The target is ACP synthase.

Target sequence: MKALSIRQPWVELILRGRKTIEVRKWNTRFRGRFLLHASKKVDDISFEGIDKDDLVRGAIVGSAILKDVIIYNTKEEFERDYEKHLSKNFPKSPMFGFLLEDVRRFERAIRVKGKLGFFEVSVEGLEGEE

Starting minibinder: QYDNINDALKIYLRVKNGDTSAAEELALAFSGLSAQEIKNIIEEGEENDYGQTPEEMALYKELIQAAEEYERQQAQ

Structure prediction before any mutation:
Amino acid sequence: MKALSIRQPWVELILRGRKTIEVRKWNTRFRGRFLLHASKKVDDISFEGIDKDDLVRGAIVGSAILKDVIIYNTKEEFERDYEKHLSKNFPKSPMFGFLLEDVRRFERAIRVKGKLGFFEVSVEGLEGEE
Amino acid sequence: QYDNINDALKIYLRVKNGDTSAAEELALAFSGLSAQEIKNIIEEGEENDYGQTPEEMALYKELIQAAEEYERQQAQ
Repeated sequence: MKALSIRQPWVELILRGRKTIEVRKWNTRFRGRFLLHASKKVDDISFEGIDKDDLVRGAIVGSAILKDVIIYNTKEEFERDYEKHLSKNFPKSPMFGFLLEDVRRFERAIRVKGKLGFFEVSVEGLEGEE
Repeated sequence: QYDNINDALKIYLRVKNGDTSAAEELALAFSGLSAQEIKNIIEEGEENDYGQTPEEMALYKELIQAAEEYERQQAQ
């Protein structure tokens, strides 16, 4: 099953429903359910209700559906969706917004090393069915 | 059609290791995943450090070279 690595606190914001668009510098034709991987890095940024010491790192923490990809060709287009992606910077054109649906938090995090892009993770290991 | 840098890398490694039957699979992967798209993924990864190793990054850079060669051949 495909997974995508996302830094903290951004993946926690997705899990809480506060962030519904994940921003990337690359496009994808992939659509469907994928695993949310919390990478080991925690950005030095604060959000109300999030304690950095409680954030899961280096693990699969849930899943979401990649519904669509929004292309942001201008800073103005990007800023219109700020409430969904929570990113203040438009570092290059274009940026790509991965629109997420049906976000689910797993009861137990599963430690896995992160990778670039979408990467395959064994479904048996994720469901704890060994 | 799914365009995945890691799937393309797996196919590339099979070709590199002498599996000539993988060459058509690699060409199909590059028809859906351009060298520029691979560069964008790598650039973001260098900025964000999702856990990839220097060895993995070196292989992704080989993949760029292979994609550029494919694209040159298509332009002939």

All structures and binding effects described here are computed predictions, and none has been measured.

## Variant 1: Y2P

Y2 sits in the binder's N-terminal loop and has no lasting contact with the target. Carrying Y2P, the binder forms a predicted interaction that is stronger than that of the starting design.

Proline makes no lasting contact either, but its neighbors shift. Binder D3 gains a salt bridge to target K2 and stops resting against R29, while binder N4 loses a hydrogen bond to the target's F118 backbone. Farther away, binder Y50 settles against target R24. Proline restricts the backbone, so it may help indirectly by shaping the loop. Y2P becomes the working design.

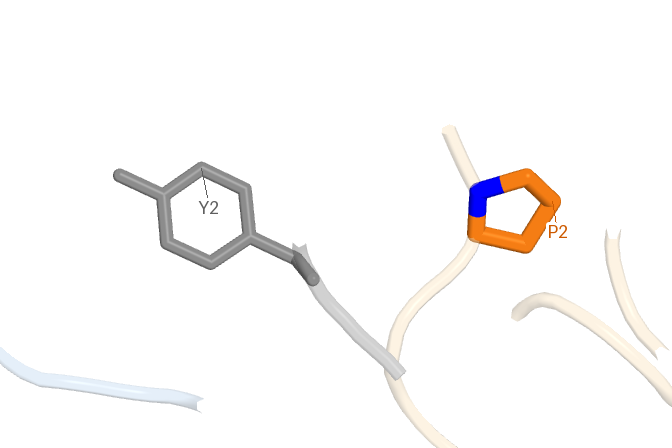
Y2P, with the old binder overlaid on the new pose, the old side chain gray and the new one orange; target residues, blue in the close-ups, are too distant to appear here. Throughout, dashed lines are the polar contacts of just the one model drawn; only those that persist from model to model count as bonds in the text.

## Variant 2: Y50F

Binder Y50, in the loop between helices 3 and 4, lies against target S5, R7, R24 and L116. With Y50F, predicted binding comes out weaker than for the working design.

Phenylalanine retains S5 and L116 but loses both arginines, and new contacts elsewhere, including binder M57 against target L116, do not compensate. Only a hydroxyl has been removed, which suggests that a polar tip helps seat the ring beside these charged side chains.

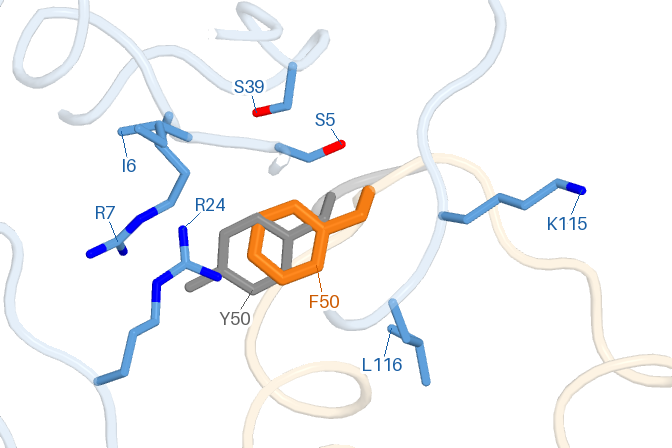
Y50F, shown with target residues including S5, R7, R24 and L116.

## Variant 3: E44R

E44, on binder helix 3, forms a salt bridge with target R24 and hydrogen bonds with W26 and the K25 backbone. Predicted binding by the E44R variant trails that of the working design by a wide margin.

Arginine keeps none of these interactions and brings a positive charge near target R7. Binder Y50 also comes away from R7 and R24. Although binder N40 and E43 pick up target K25, exchanging attraction for repulsion in this basic patch probably dominates.

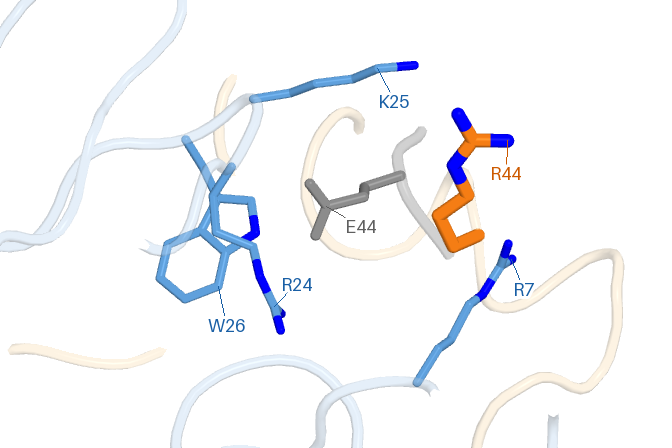
E44R, shown with target R7, R24, K25 and W26.

## Variant 4: E56Q

E56, on binder helix 4, pairs with K113 in a target loop. Applied to the working design, E56Q is predicted to disfavor binding.

Glutamine is similar in size but neutral, and it finds no stable partner. The backbone hydrogen bond from binder G51 to K113 also disappears, as does the contact between binder Y50 and target R24. The salt bridge may therefore help hold the neighboring binder loop in place.

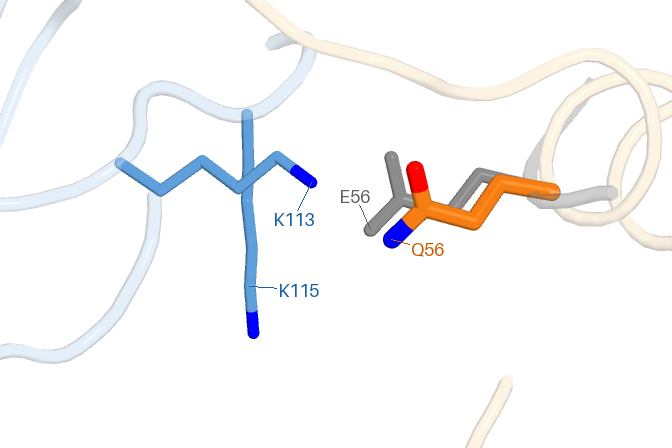
E56Q, shown with target K113 and K115.

## Variant 5: I41R

I41, on binder helix 3, makes hydrophobic contact with target W26 and L116. Carrying I41R, the binder forms a modelled interaction that is weaker than that of the working design.

Arginine still lies against W26 and adds a hydrogen bond to the target's N27 backbone, but it gives up L116. Binder N40 loses its hold on target W26 and K92, and binder D3 changes partners. A long, charged side chain seems a poor substitute for one that spans two hydrophobic residues.

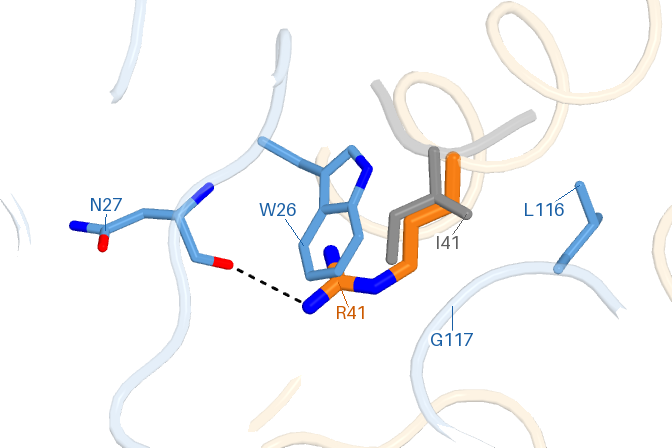
I41R, shown with target W26, N27, L116 and G117.

## Variant 6: I41M

This edit puts methionine in place of the isoleucine that links target W26 and L116. With I41M, computed binding comes out weaker than for the working design.

Methionine, like arginine, keeps W26 and misses L116. Binder I5 now reaches L116, but binder N40 leaves W26 and Y50 leaves target R7 and R24. Hydrophobicity alone appears insufficient, and the compact, branched shape of isoleucine is likely what fits.

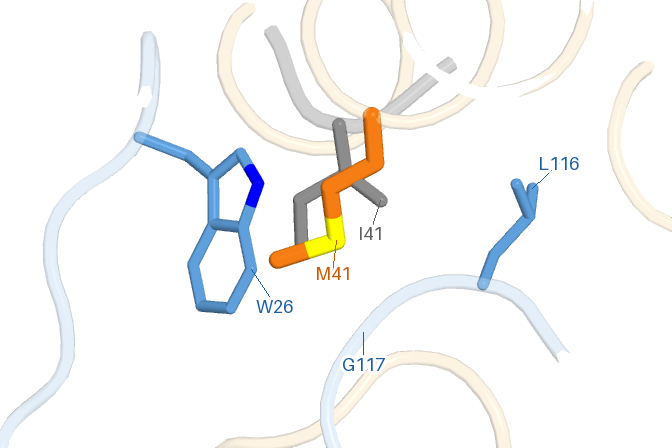
I41M, shown with target W26, L116 and G117.

## Variant 7: E47P

E47, at the end of binder helix 3, forms a salt bridge with target K25. Predicted binding by the E47P variant falls short of that of the working design.

The salt bridge is gone, and a backbone hydrogen bond to target K41 appears. Binder N40 separates from target W26, and binder Y50 from R24. Proline both removes a charge and lacks the amide hydrogen that a helix uses, so either lost attraction or local distortion could be responsible.

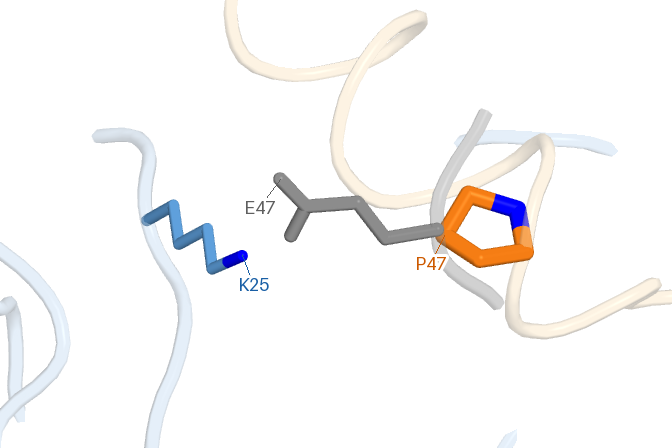
E47P, shown with target K25.

## Variant 8: E44S

Here serine replaces the binder glutamate that engages target R24, K25 and W26. Applied to the working design, E44S is expected to disfavor binding.

Serine only grazes W26, and binder Y50 loses target R7. The penalty is smaller than with arginine, which fits the idea of two separate costs: losing the glutamate's interactions, and adding a positive charge. Serine pays only the first.

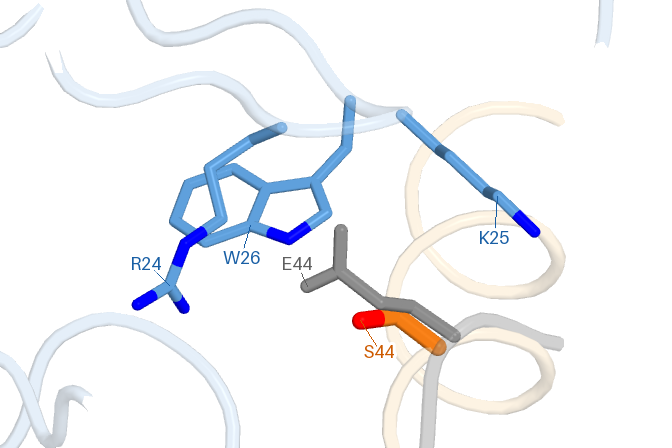
E44S, shown with target R24, K25 and W26.

## Variant 9: E44K

Lysine now takes the place of binder E44, the partner of target R24, K25 and W26. Carrying E44K, the binder forms a predicted interaction that is far weaker than that of the working design.

As with arginine, the original bonds vanish and a positive charge sits near target R7. Binder E43 gains a salt bridge to K25 and Y50 a hydrogen bond to R24, but binder D3, N4 and N40 all lose contacts. That both basic residues fare worse than serine supports repulsion as the added cost.

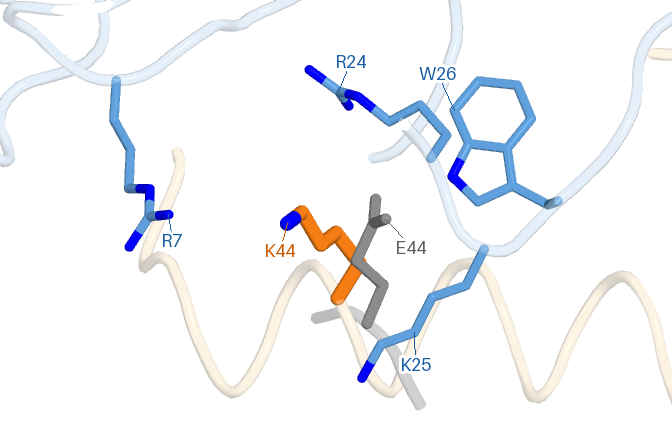
E44K, shown with target R7, R24, K25 and W26.

## Variant 10: E56M

This edit swaps binder E56, the salt-bridge partner of target K113, for methionine. With E56M, modelled binding comes out weaker than for the working design.

Methionine establishes no persistent contact. As with glutamine, binder G51 loses target K113 and binder Y50 loses R24, although binder M57 gains L116. Polar and nonpolar replacements give much the same picture, pointing to the missing negative charge.

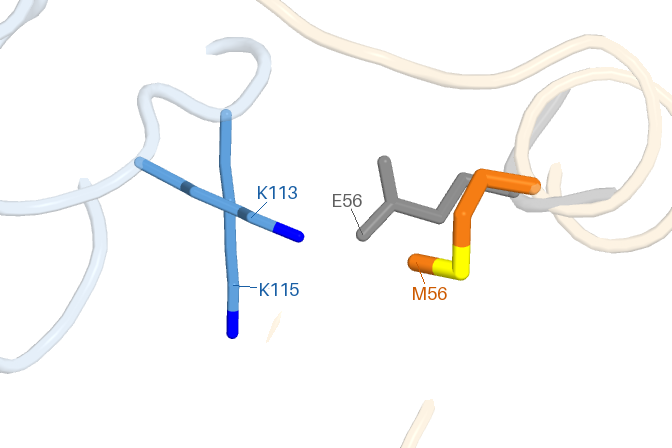
E56M, shown with target K113 and K115.

## Variant 11: N4F

N4, in the binder's N-terminal loop, rests against target F118. Predicted binding by the N4F variant surpasses that of the working design.

Phenylalanine keeps F118 and also reaches target F30 and K2. Binder D3 trades its salt bridge with K2 for a hydrogen bond and close contact with T28, and the binder's Q1 backbone bonds to target R29. Binder D7 no longer sits near the similarly charged target E120. The large ring probably suits a patch formed by two aromatics and a lysine's hydrocarbon stem, though the rearranged loop may contribute. The working design is now Y2P/N4F.

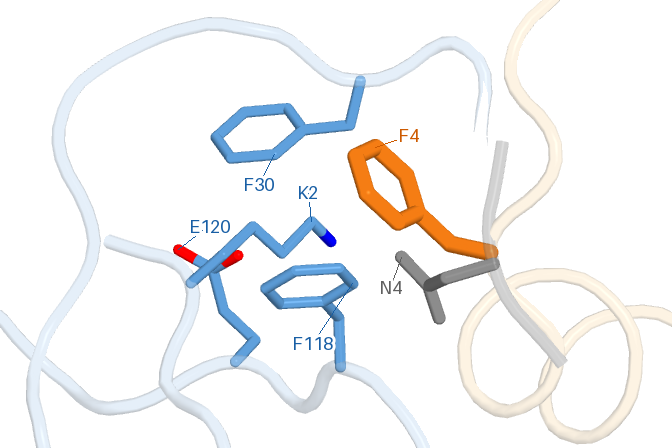
N4F, shown with target K2, F30, F118 and E120.

## Variant 12: N48D

N48, in the binder loop after helix 3, lies against target R7 and hydrogen bonds to it. Applied to the working design, N48D is predicted to disfavor binding.

Aspartate stays against R7 and forms a salt bridge, while binder I41 loses target L116. That lost hydrophobic contact may outweigh the new ion pair, but the contacts do not explain why it is lost. A complementary charge is no guarantee of improvement.

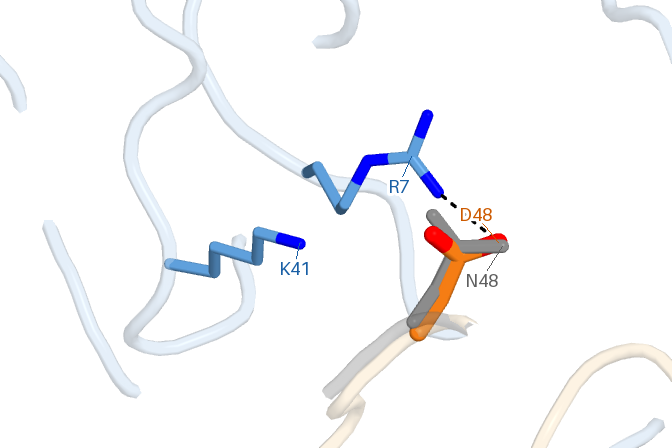
N48D, shown with target R7 and K41.

## Variant 13: N48K

This edit replaces binder N48, which touches and hydrogen bonds to target R7, with lysine. Carrying N48K, the binder forms a computed interaction that roughly matches that of the working design.

Lysine remains against R7, without the hydrogen bond and despite their shared positive charge. Contacts elsewhere hold. Perhaps a flexible side chain in a loop can turn its charge toward solvent. With no clear gain, the working design keeps N48.

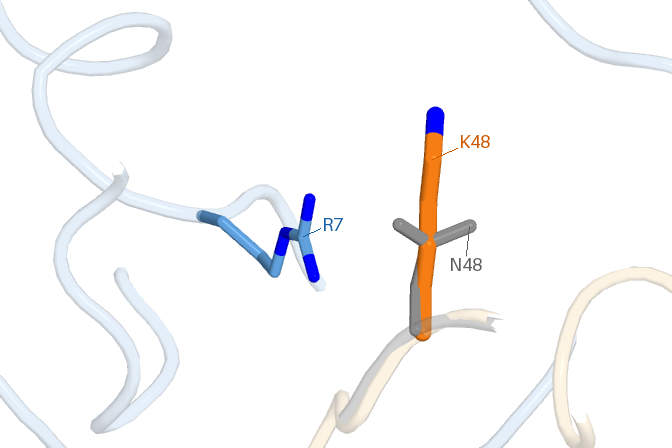
N48K, shown with target R7.

## Variant 14: E56Q

E56Q returns on the Y2P/N4F background, where binder E56 still pairs with target K113. With this edit, predicted binding comes out weaker than for the working design.

Glutamine merely brushes target K115, and the hydrogen bond between the binder's G51 backbone and K113 is lost again. The preference for glutamate thus holds on both backgrounds, as expected if the ion pair acts independently of the N-terminal loop.

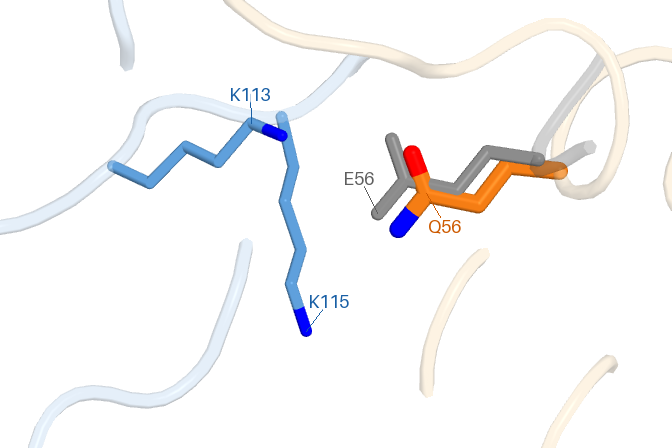
E56Q on the Y2P/N4F background, shown with target K113 and K115.

## Variant 15: N48H

Histidine is next in place of binder N48, the hydrogen-bonding neighbor of target R7. Modelled binding by the N48H variant resembles that of the working design.

Histidine preserves both the close contact and the hydrogen bond, so it appears to do the same job as asparagine. Since lysine is also tolerated, that bond seems dispensable. N48 stays.

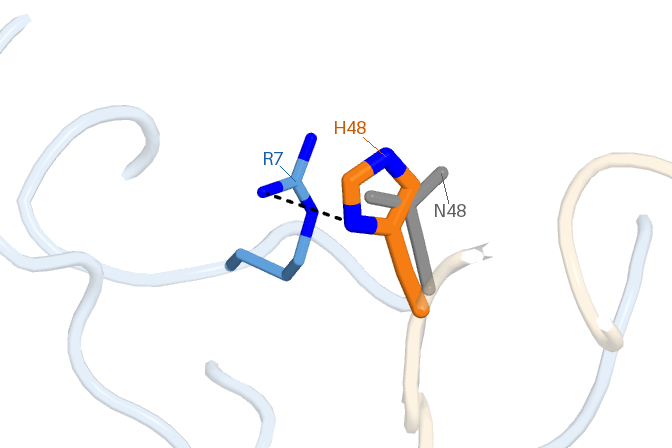
N48H, shown with target R7.

## Variant 16: E56I

This edit exchanges binder E56, and its charge opposite target K113, for isoleucine. Applied to the working design, E56I is predicted to disfavor binding strongly.

Isoleucine has no sustained contact, and the losses spread: binder E43 parts from target K92, binder E44 from the K25 backbone, and binder Y50 from R7. All replacements tried here remove the salt bridge, so that alone cannot explain the larger penalty. The rigid, branched side chain may also disturb how the binder sits.

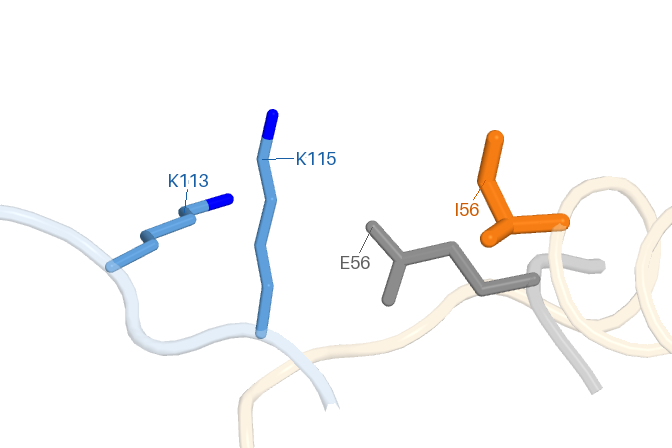
E56I, shown with target K113 and K115.

## The final design

The best design overall is Y2P/N4F, with a confidently modelled interface and predicted binding far stronger than that of the starting design.

Final sequence: QPDFINDALKIYLRVKNGDTSAAEELALAFSGLSAQEIKNIIEEGEENDYGQTPEEMALYKELIQAAEEYERQQAQ

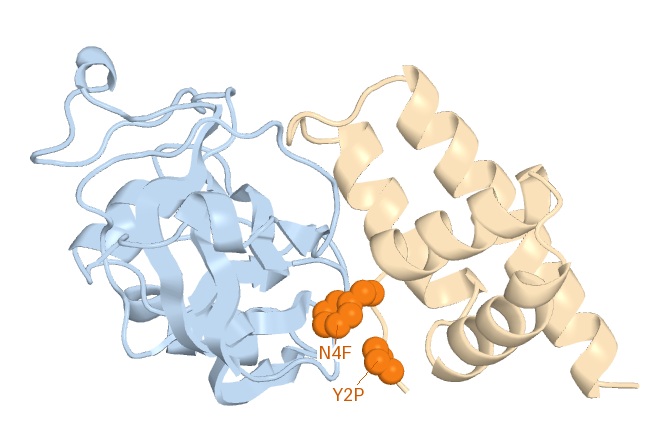
The final complex, with the target pale blue, the binder pale orange and the side chains changed by Y2P/N4F as orange spheres.

## What the target wants

The predictions favor acidic side chains at specific sites on this largely basic surface: binder E44 against target R24, K25 and W26, binder E56 against K113 and, less cleanly established, binder E47 against K25. They also favor well-fitted packing, with branched isoleucine at binder position 41 between target W26 and L116, and tyrosine at 50 against S5, R7, R24 and L116.

Both predicted gains come from the binder's N-terminal loop, where proline at 2 appears to act indirectly and phenylalanine at 4 meets target K2, F30 and F118. Binder position 48 accepts asparagine, histidine or lysine beside target R7.

The predictions argue most strongly against a positive charge at binder position 44 and isoleucine at 56. They also disfavor serine at 44, other neutral residues tried at 56, long flexible side chains at 41, proline at 47, aspartate at 48 and removal of the Y50 hydroxyl.